The target is the laminin G-like domain of human protein eyes shut homolog.

Target sequence: FSTAKFMGNSYIKYIDPNYRMRNLQFTTISLNFSTTKTEGLIVWMGIAQNEENDFLAIGLHNQTLKIAVNLGERISVPMSYNNGTFCCNKWHHVVVIQNQTLIKAYINNSLILSEDIDPHKNFVALNYDGICYLGGFEYGRKVNIVTQEIFKTNFVGKIKDVVFFQEPKNIELIKLEGYNVYDGDEQNEVT

Starting binder: MDEEFKRLRKNKDFRHREYRGDLAKVDKYRNRGYISESEAERYRRRIREYAEREGLPLLEEPIQ

This is the structural model for those sequences.
């Protein structure tokens, strides 16, 4: 099992081999991250990175954890959690659960957000193209453009223990398709 | 996976359904502290511009 280190111009592209089997009315994403930065996109999954359609995104903006889920509306409004500190090189366990229109988020096993983002249930499924991105996007595509200005930069830090839809539980991140990602367990630098 | 699951992925047409709810959502999120006032004003502007471009009704006040 491996920790992935992201350098700020990095990404990992996970092609979900179980995409056809997923129930898109129920999405679960969990991971551990650590960083010294106040900005950075951690996870993005959706239909198209520059369309006003379905996506789920997790990241940091202006020192706050932001979670954005768009099930089909044209303009996505994120939810920020302001009562935590996420920058100080400590590990944080994040879990985001989409159950139809109900979005719940947990940090270190504590519920931090619980919101029904569409009480009328106009759209109940999170469509995505079977690809999940960590840390940024391929081909130098800019995070601020793809995320509709919700996030500003690529992630700098470490990610481990990524699970989509509860299986598989041991994705080996450093072996996935990506760019400028290193084994986060090998380097012990003292500065 | 079956054909019903694929239908869920393709069955999204929301252009006119959630427009009124988008403004109410911005106000709710501002009141709950999920977004700042400057963020809320930016989202209200984007929603109003979208409504004008698409010829959609603009509802600025909740009924209650």
């Amino acid at each position: 099992f491996s920790t992935a280190k992201f350098m700020g111009n990095s990404y990992i592209k996970y092609i979900d081999p179980n995409y056809r089997m997923r129930n898109l009315q129920f999405t679960t994403i969990s991971l551990n991250f650590s960083t010294t930065k106040t900005e950075g996109l951690i996870v993005w999954m959706g239909i198209a990175q520059n369309e006003e359609n379905d996506f789920l995104a997790i990241g940091l903006h202006n020192q706050t954890l932001k979670i954005a889920v768009n099930l089909g509306e044209r303009i996505s409004v994120p939810m920020s959690y302001n009562n935590g500190t996420f920058c100080c090189n400590k590990w944080h366990h994040v879990v985001v659960i989409q159950n139809q229109t109900l979005i719940k988020a947990y940090i270190n096993n504590s519920l931090i957000l619980s919101e029904d983002i569409d009480p009328h249930k106009n759209f109940v499924a999170l469509n995505y193209d079977g690809i999940c991105y960590l840390g940024g996007f391929e081909y130098g595509r800019k995070v601020n453009i793809v995320t509709q200005e919700i996030f500003k930069t690529n992630f700098v830090g470490k990610i481990k223990d990524v699970v989509f839809f509860q299986e598989p539980k041991n994705i080996e991140l450093i072996k996935l398709e990506g760019y400028n990602v290193y084994d986060g367990d090998e380097q012990n630098e003292v500065t | 996976m079956d054909e019903e699951f694929k239908r869920l992925r393709k069955n999204k047409d929301f252009r006119h359904r959630e427009y009124r709810g988008d403004l109410a959502k911005v106000d709710k999120y501002r009141n709950r502290g999920y977004i700042s006032e400057s963020e809320a004003e930016r989202y209200r502007r984007r929603i109003r511009e979208y409504a004008e471009r698409e010829g959609l009704p603009l509802l600025e006040e909740p009924i209650q």

All structures and effects here are computed from predicted interfaces, not measured.

What does R15L do to the starting design? Binder R15, in helix 2, sits near the like charge of target R74. The substitution is predicted to be neutral and is not kept. The binder shifts, and L15 only grazes target R74, which suggests that this repulsion costs little.

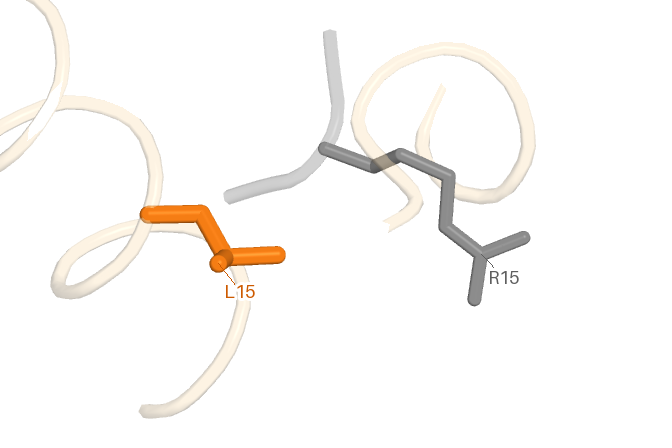
R15L, with the old binder laid onto the new pose, the old side chain gray and the new one orange; target residues, blue elsewhere, are too distant to be drawn. These views use one predicted model apiece and draw its polar contacts as dashes; the discussion ignores those that don't recur across predictions.

How does Y50E compare with the start? Binder Y50, in helix 3, rests against target R74. Predicted affinity is about the same, so the starting design stays. E50 only brushes target I75, but the pose shifts, bringing binder F5 against target F123 and letting binder R9 hydrogen-bond to the backbone of target G72. These gains may offset the lost packing.

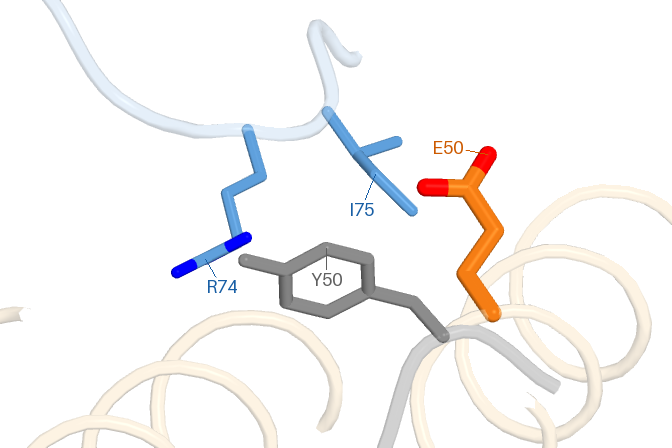
Y50E, with target R74 and I75.

What happens with D22T? Binder D22, in helix 2, lies close to another negative side chain, target E73. Predicted affinity increases sharply, and this mutant becomes the best design so far, the basis for what follows. T22 makes only light contact with target E73, I75 and V77. In the shifted pose, binder R9 hydrogen-bonds to the backbone of target G72, and binder Y19 meets target R74. The likely benefit is relief of charge repulsion, which lets the helix settle differently.

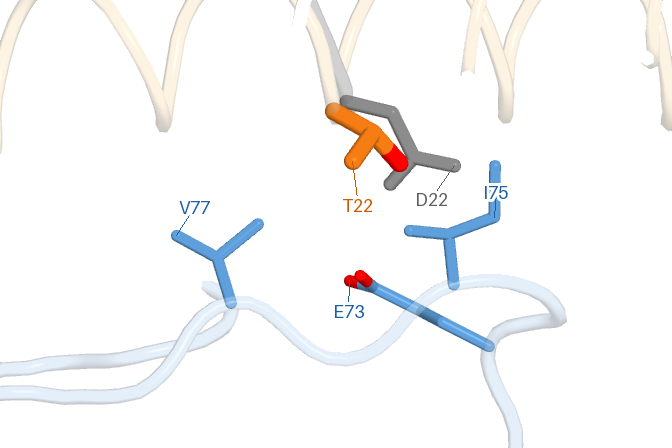
D22T, with target E73, I75 and V77.

How does F5R/E41R/R46K fare? Binder F5, in helix 1, hardly reaches target N122. In helix 3, E41 has no steady partner, while R46 lies against target I75 and hydrogen-bonds to the backbone of target Q148. The mutant is predicted to be advantageous, and all three substitutions are carried forward. R5 forms salt bridges with target E52 and D54, hydrogen-bonds to the backbone of target L71 and leans on target F123. R41 stays free, and K46 keeps only the I75 contact. A long, positive side chain reaching an acidic loop is a plausible explanation, although no mutant isolates F5R.

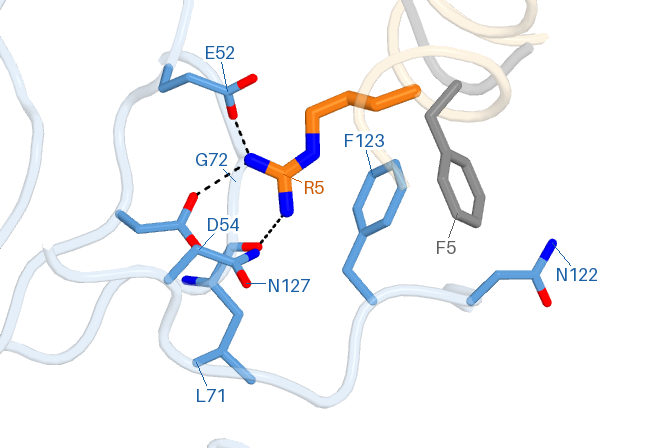
F5R, with target residues including E52, D54, L71 and F123.

What is the effect of F14V/T22N/K46W? In binder helix 2, F14 contacts target F123 and T22 skims target E73, I75 and V77; in helix 3, K46 rests on target I75. The combination is predicted to be severely damaging and is dropped. V14 contacts target N122 instead, N22 hydrogen-bonds to target E73, and W46 covers target I75 and Q148. Losing the aromatic pairing with F123, or the contact between binder Y19 and target R74, may outweigh these gains, but the three effects cannot be separated.

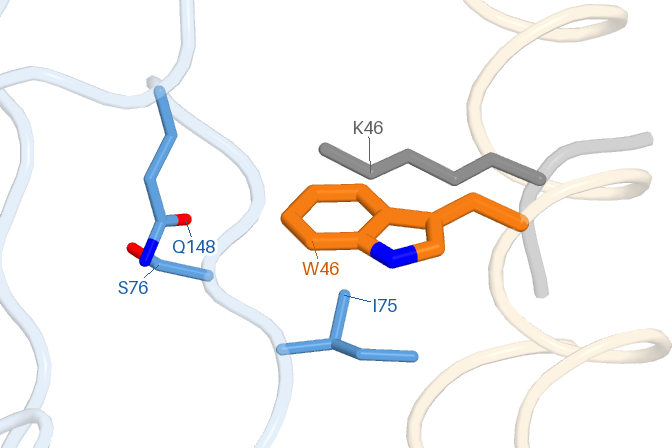
K46W, with target I75, S76 and Q148.

What does E54W change? In the best design so far, E54 of helix 3 forms a salt bridge with target R74. Predicted affinity decreases, and the mutant is set aside. W54 finds no steady contact here, so the binder seems to give up a charge pair without gaining packing. A new salt bridge from binder E18 to target R74 apparently does not make up for it.

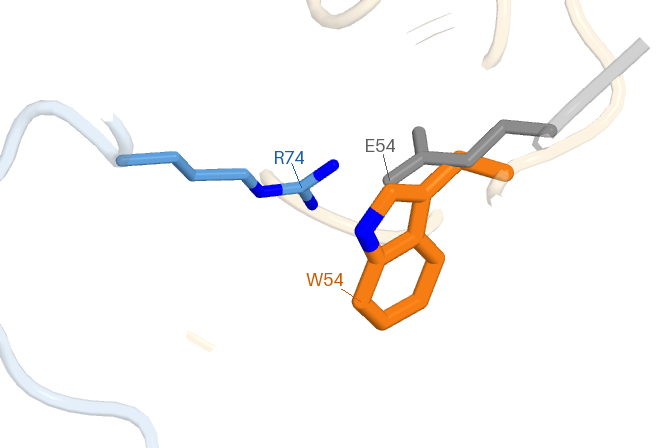
E54W, with target R74.

Where does T22N/Y34T/K46R lead? Binder T22 lightly touches target E73, I75 and V77, and binder K46 contacts target I75. Y34, in the binder's loop between helices 2 and 3, nestles against target M79, L113 and E115, hydrogen-bonding to E115 and, through its backbone, to target S80. The mutant is predicted to be deleterious and is not kept. N22 hydrogen-bonds to target E73, and R46 to the backbones of target S76 and Q148, but T34 merely rests on target S80. Threonine is probably too small to cover these target strands, though the other substitutions may share the blame.

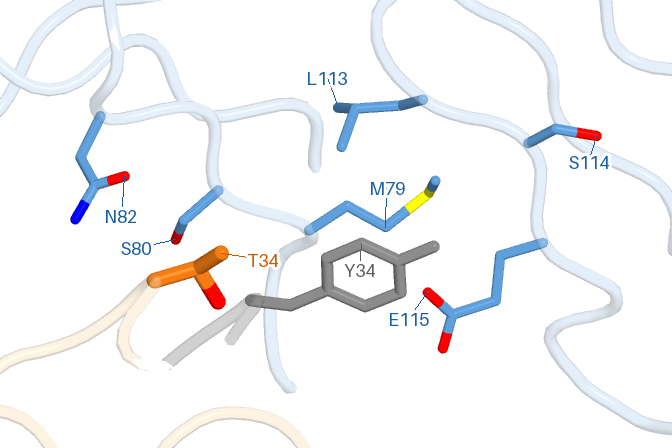
Y34T, with target residues including M79, S80, L113 and E115.

What about T22D/K28H/R32K, all in helix 2? Binder T22 grazes target E73, I75 and V77, while binder K28 and R32 each form a salt bridge with target E115. Predicted affinity decreases, leaving the best design so far unchanged. H28 hydrogen-bonds to E115, K32 scarcely reaches it, and D22 returns a negative charge to the neighbourhood of target E73. Both the lost salt bridges and the reversal of D22T could contribute.

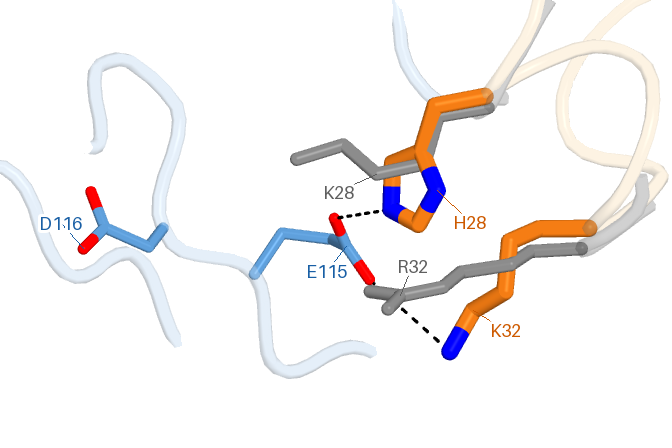
K28H and R32K, with target E115 and D116.

How does the binder respond to I47M? Its I47, in helix 3, sits against target I75. The substitution is predicted to be damaging, and isoleucine stays. M47 still contacts target I75, but binder Y50 loses its hold on that residue, and binder Y19 leaves target R74. The stiffer, branched isoleucine may support the surrounding packing better than flexible methionine does.

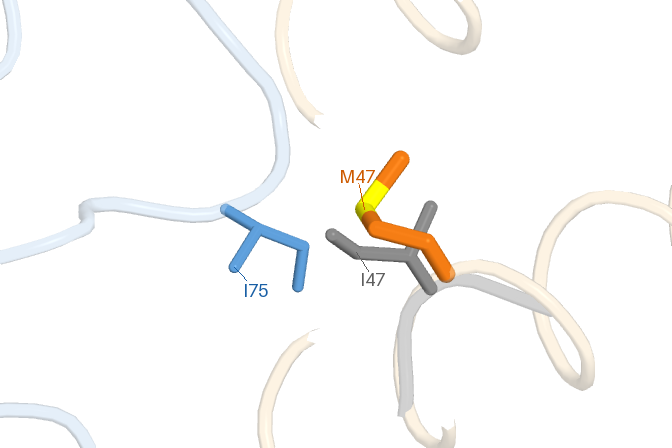
I47M, with target I75.

What follows from H16E? Binder H16, in helix 2, makes no steady contact with the target. Predicted affinity decreases, so the substitution is dropped. E16 has no steady partner either, and its own contacts do not explain the result. The salt bridge between binder E54 and target R74 disappears, hinting at an indirect effect.

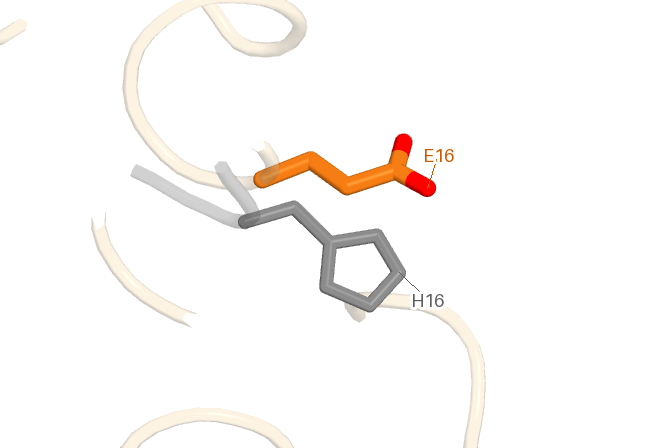
H16E, with no target residue near enough to be drawn.

How does K28H/Y50L/E54W turn out? Binder K28, in helix 2, pairs with the charge of target E115; in helix 3, Y50 rests on target I75 and E54 forms its salt bridge with target R74. The mutant is predicted to be beneficial and becomes the best design so far. H28 lies against target E115 and hydrogen-bonds to it, L50 contacts target R74 and I75, and W54 now settles onto R74, which also forms a salt bridge with binder E18. E54W alone is predicted to be damaging, so context matters. Perhaps the smaller leucine gives tryptophan room to reach the arginine, though Y50L is not tested alone.

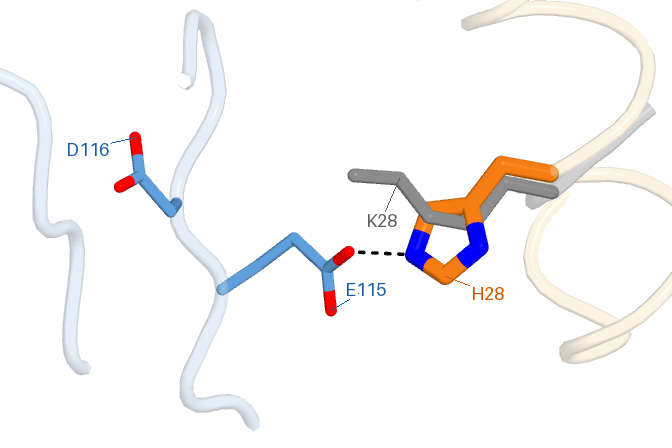
K28H, with target E115 and D116.

What does T22D/Y29F/R42Y do? In binder helix 2, T22 now just brushes target E73, and Y29 spans target V77, P78, M79 and E115; R42, in helix 3, has no steady partner. Predicted affinity decreases steeply, and the mutant is discarded. F29 keeps the hydrophobic contacts but loses target E115, while D22 and Y42 hold nothing steadily. Binder E18 also loses its hydrogen bond to the backbone of target R74. Aspartate at position 22 is a reasonable suspect, given the effect of D22T alone, but the missing hydroxyl at position 29 may matter too.

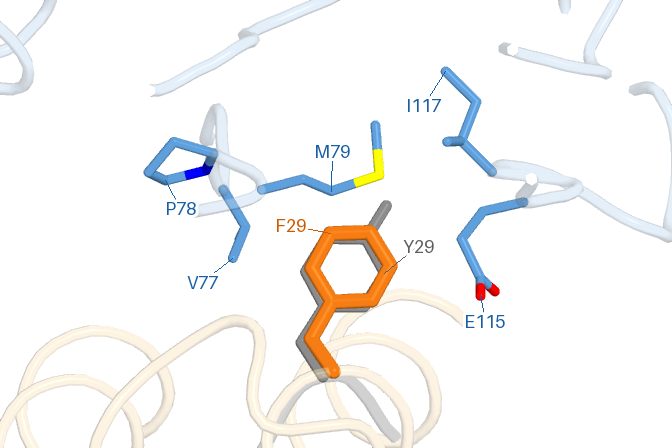
Y29F, with target V77, P78, M79, E115 and I117.

What comes of Y19A/R42Y/R53K? In the best design so far, none of these binder residues, Y19 in helix 2 or R42 and R53 in helix 3, steadily contacts the target. The mutant is predicted to be advantageous, and all three substitutions are kept. A19 and K53 remain free, and Y42 only skims target E149. Elsewhere, binder E18 gains contact with target E73, and binder V26 replaces binder K25 against target V77. A subtle adjustment of helix 2 may help, but the contacts offer no clear explanation.

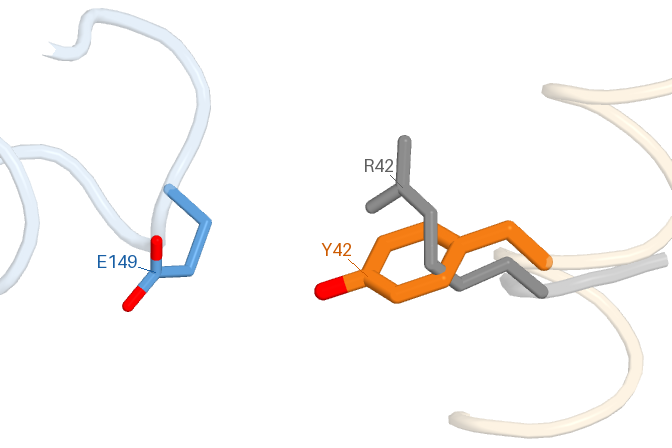
R42Y, with target E149.

How does F14Y/E18R/V26E fare in helix 2? Binder F14 lies against target N122 and F123, and binder V26 against target V77. Binder E18 touches target E73 and holds target R74 by a salt bridge and a hydrogen bond to its backbone. The mutant is predicted to be strongly deleterious and is rejected. No reliable binding arrangement emerges, so its contacts are unknown. An arginine facing target R74 and a charge beside hydrophobic target V77 are both plausible causes.

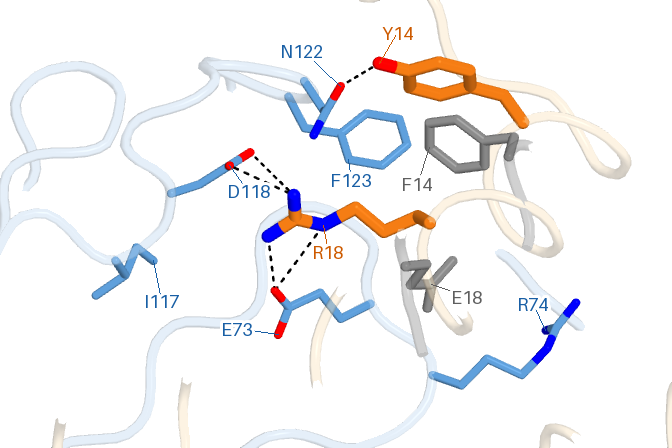
E18R and F14Y, with target residues including E73, R74, N122 and F123.

What is the result of K25Y/I35Q/Y43W? Binder K25, in helix 2, forms a salt bridge with target E73 and hydrogen-bonds to the backbone of target I117. The binder's loop residue I35 touches target V77, and its Y43, in helix 3, covers target I75, V77 and P78. Predicted affinity decreases greatly, and none of the substitutions is kept. This mutant cannot be placed on the target with confidence. It removes a charge partner and adds polarity and bulk at a hydrophobic patch, any of which might disrupt the fit.

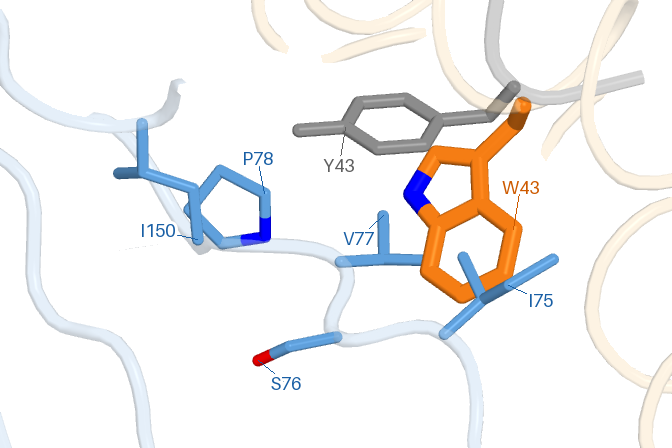
Y43W, with the mutant laid onto the earlier design's pose, beside target I75, S76, V77, P78 and I150.

What happens with Y34F? Binder Y34, in the loop, contacts target M79, L113 and E115, with hydrogen bonds to target E115 and S80. The substitution is predicted to be tolerated, with no clear gain, so tyrosine stays. F34 loses the hydrogen bond to E115 but preserves the packing and the backbone bonds to S80. Together with the mutant containing Y34T, this suggests that the ring matters more than its hydroxyl.

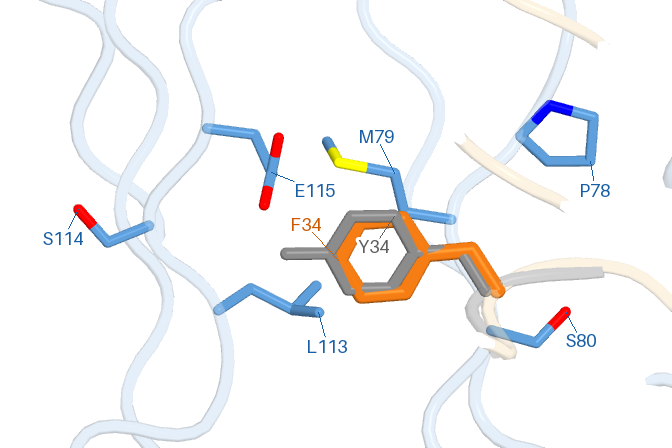
Y34F, with target residues including M79, S80, L113 and E115.

The best design overall carries F5R/Y19A/D22T/K28H/E41R/R42Y/R46K/Y50L/R53K/E54W. Its interface is modelled with confidence, and its predicted affinity is far above that of the start.

Final binder: MDEERKRLRKNKDFRHREARGTLAKVDHYRNRGYISESEARYYRRKIRELAEKWGLPLLEEPIQ

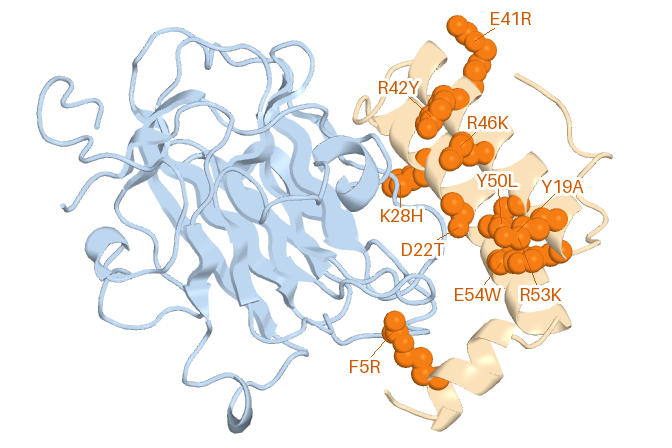
The whole final complex, with the target pale blue, the binder pale orange and the side chains that differ from the start as orange spheres.

The predictions favor a binder that covers the target's hydrophobic stretch of I75, V77, P78 and M79 with nonpolar or aromatic side chains, here binder V26, Y29, I35, Y43, I47 and L50. Isoleucine is preferred to methionine at binder position 47. Position 34 suits an aromatic ring, tyrosine or phenylalanine, against target M79 and L113, with its backbone bonded to target S80. Binder F14 adds a ring against target F123.

Around this core, the predictions favor complementary polar groups: binder R5 with target E52 and D54, binder E18 with target R74, binder K25 with target E73, and binder H28 and R32 with target E115. Binder R9 and E39, never varied, pair with target E52 and K66 respectively. Binder position 22 does best with small, uncharged threonine, and tryptophan at 54 appears useful only where it can lie against target R74, as it does alongside binder L50.

The clearest thing to avoid is aspartate at binder position 22, near target E73. With less certainty, because the substitutions come in groups, the predictions also disfavor shrinking the rings at binder positions 14 and 34, reversing the charge at 18, and putting polar side chains at 26 or 35, against target V77.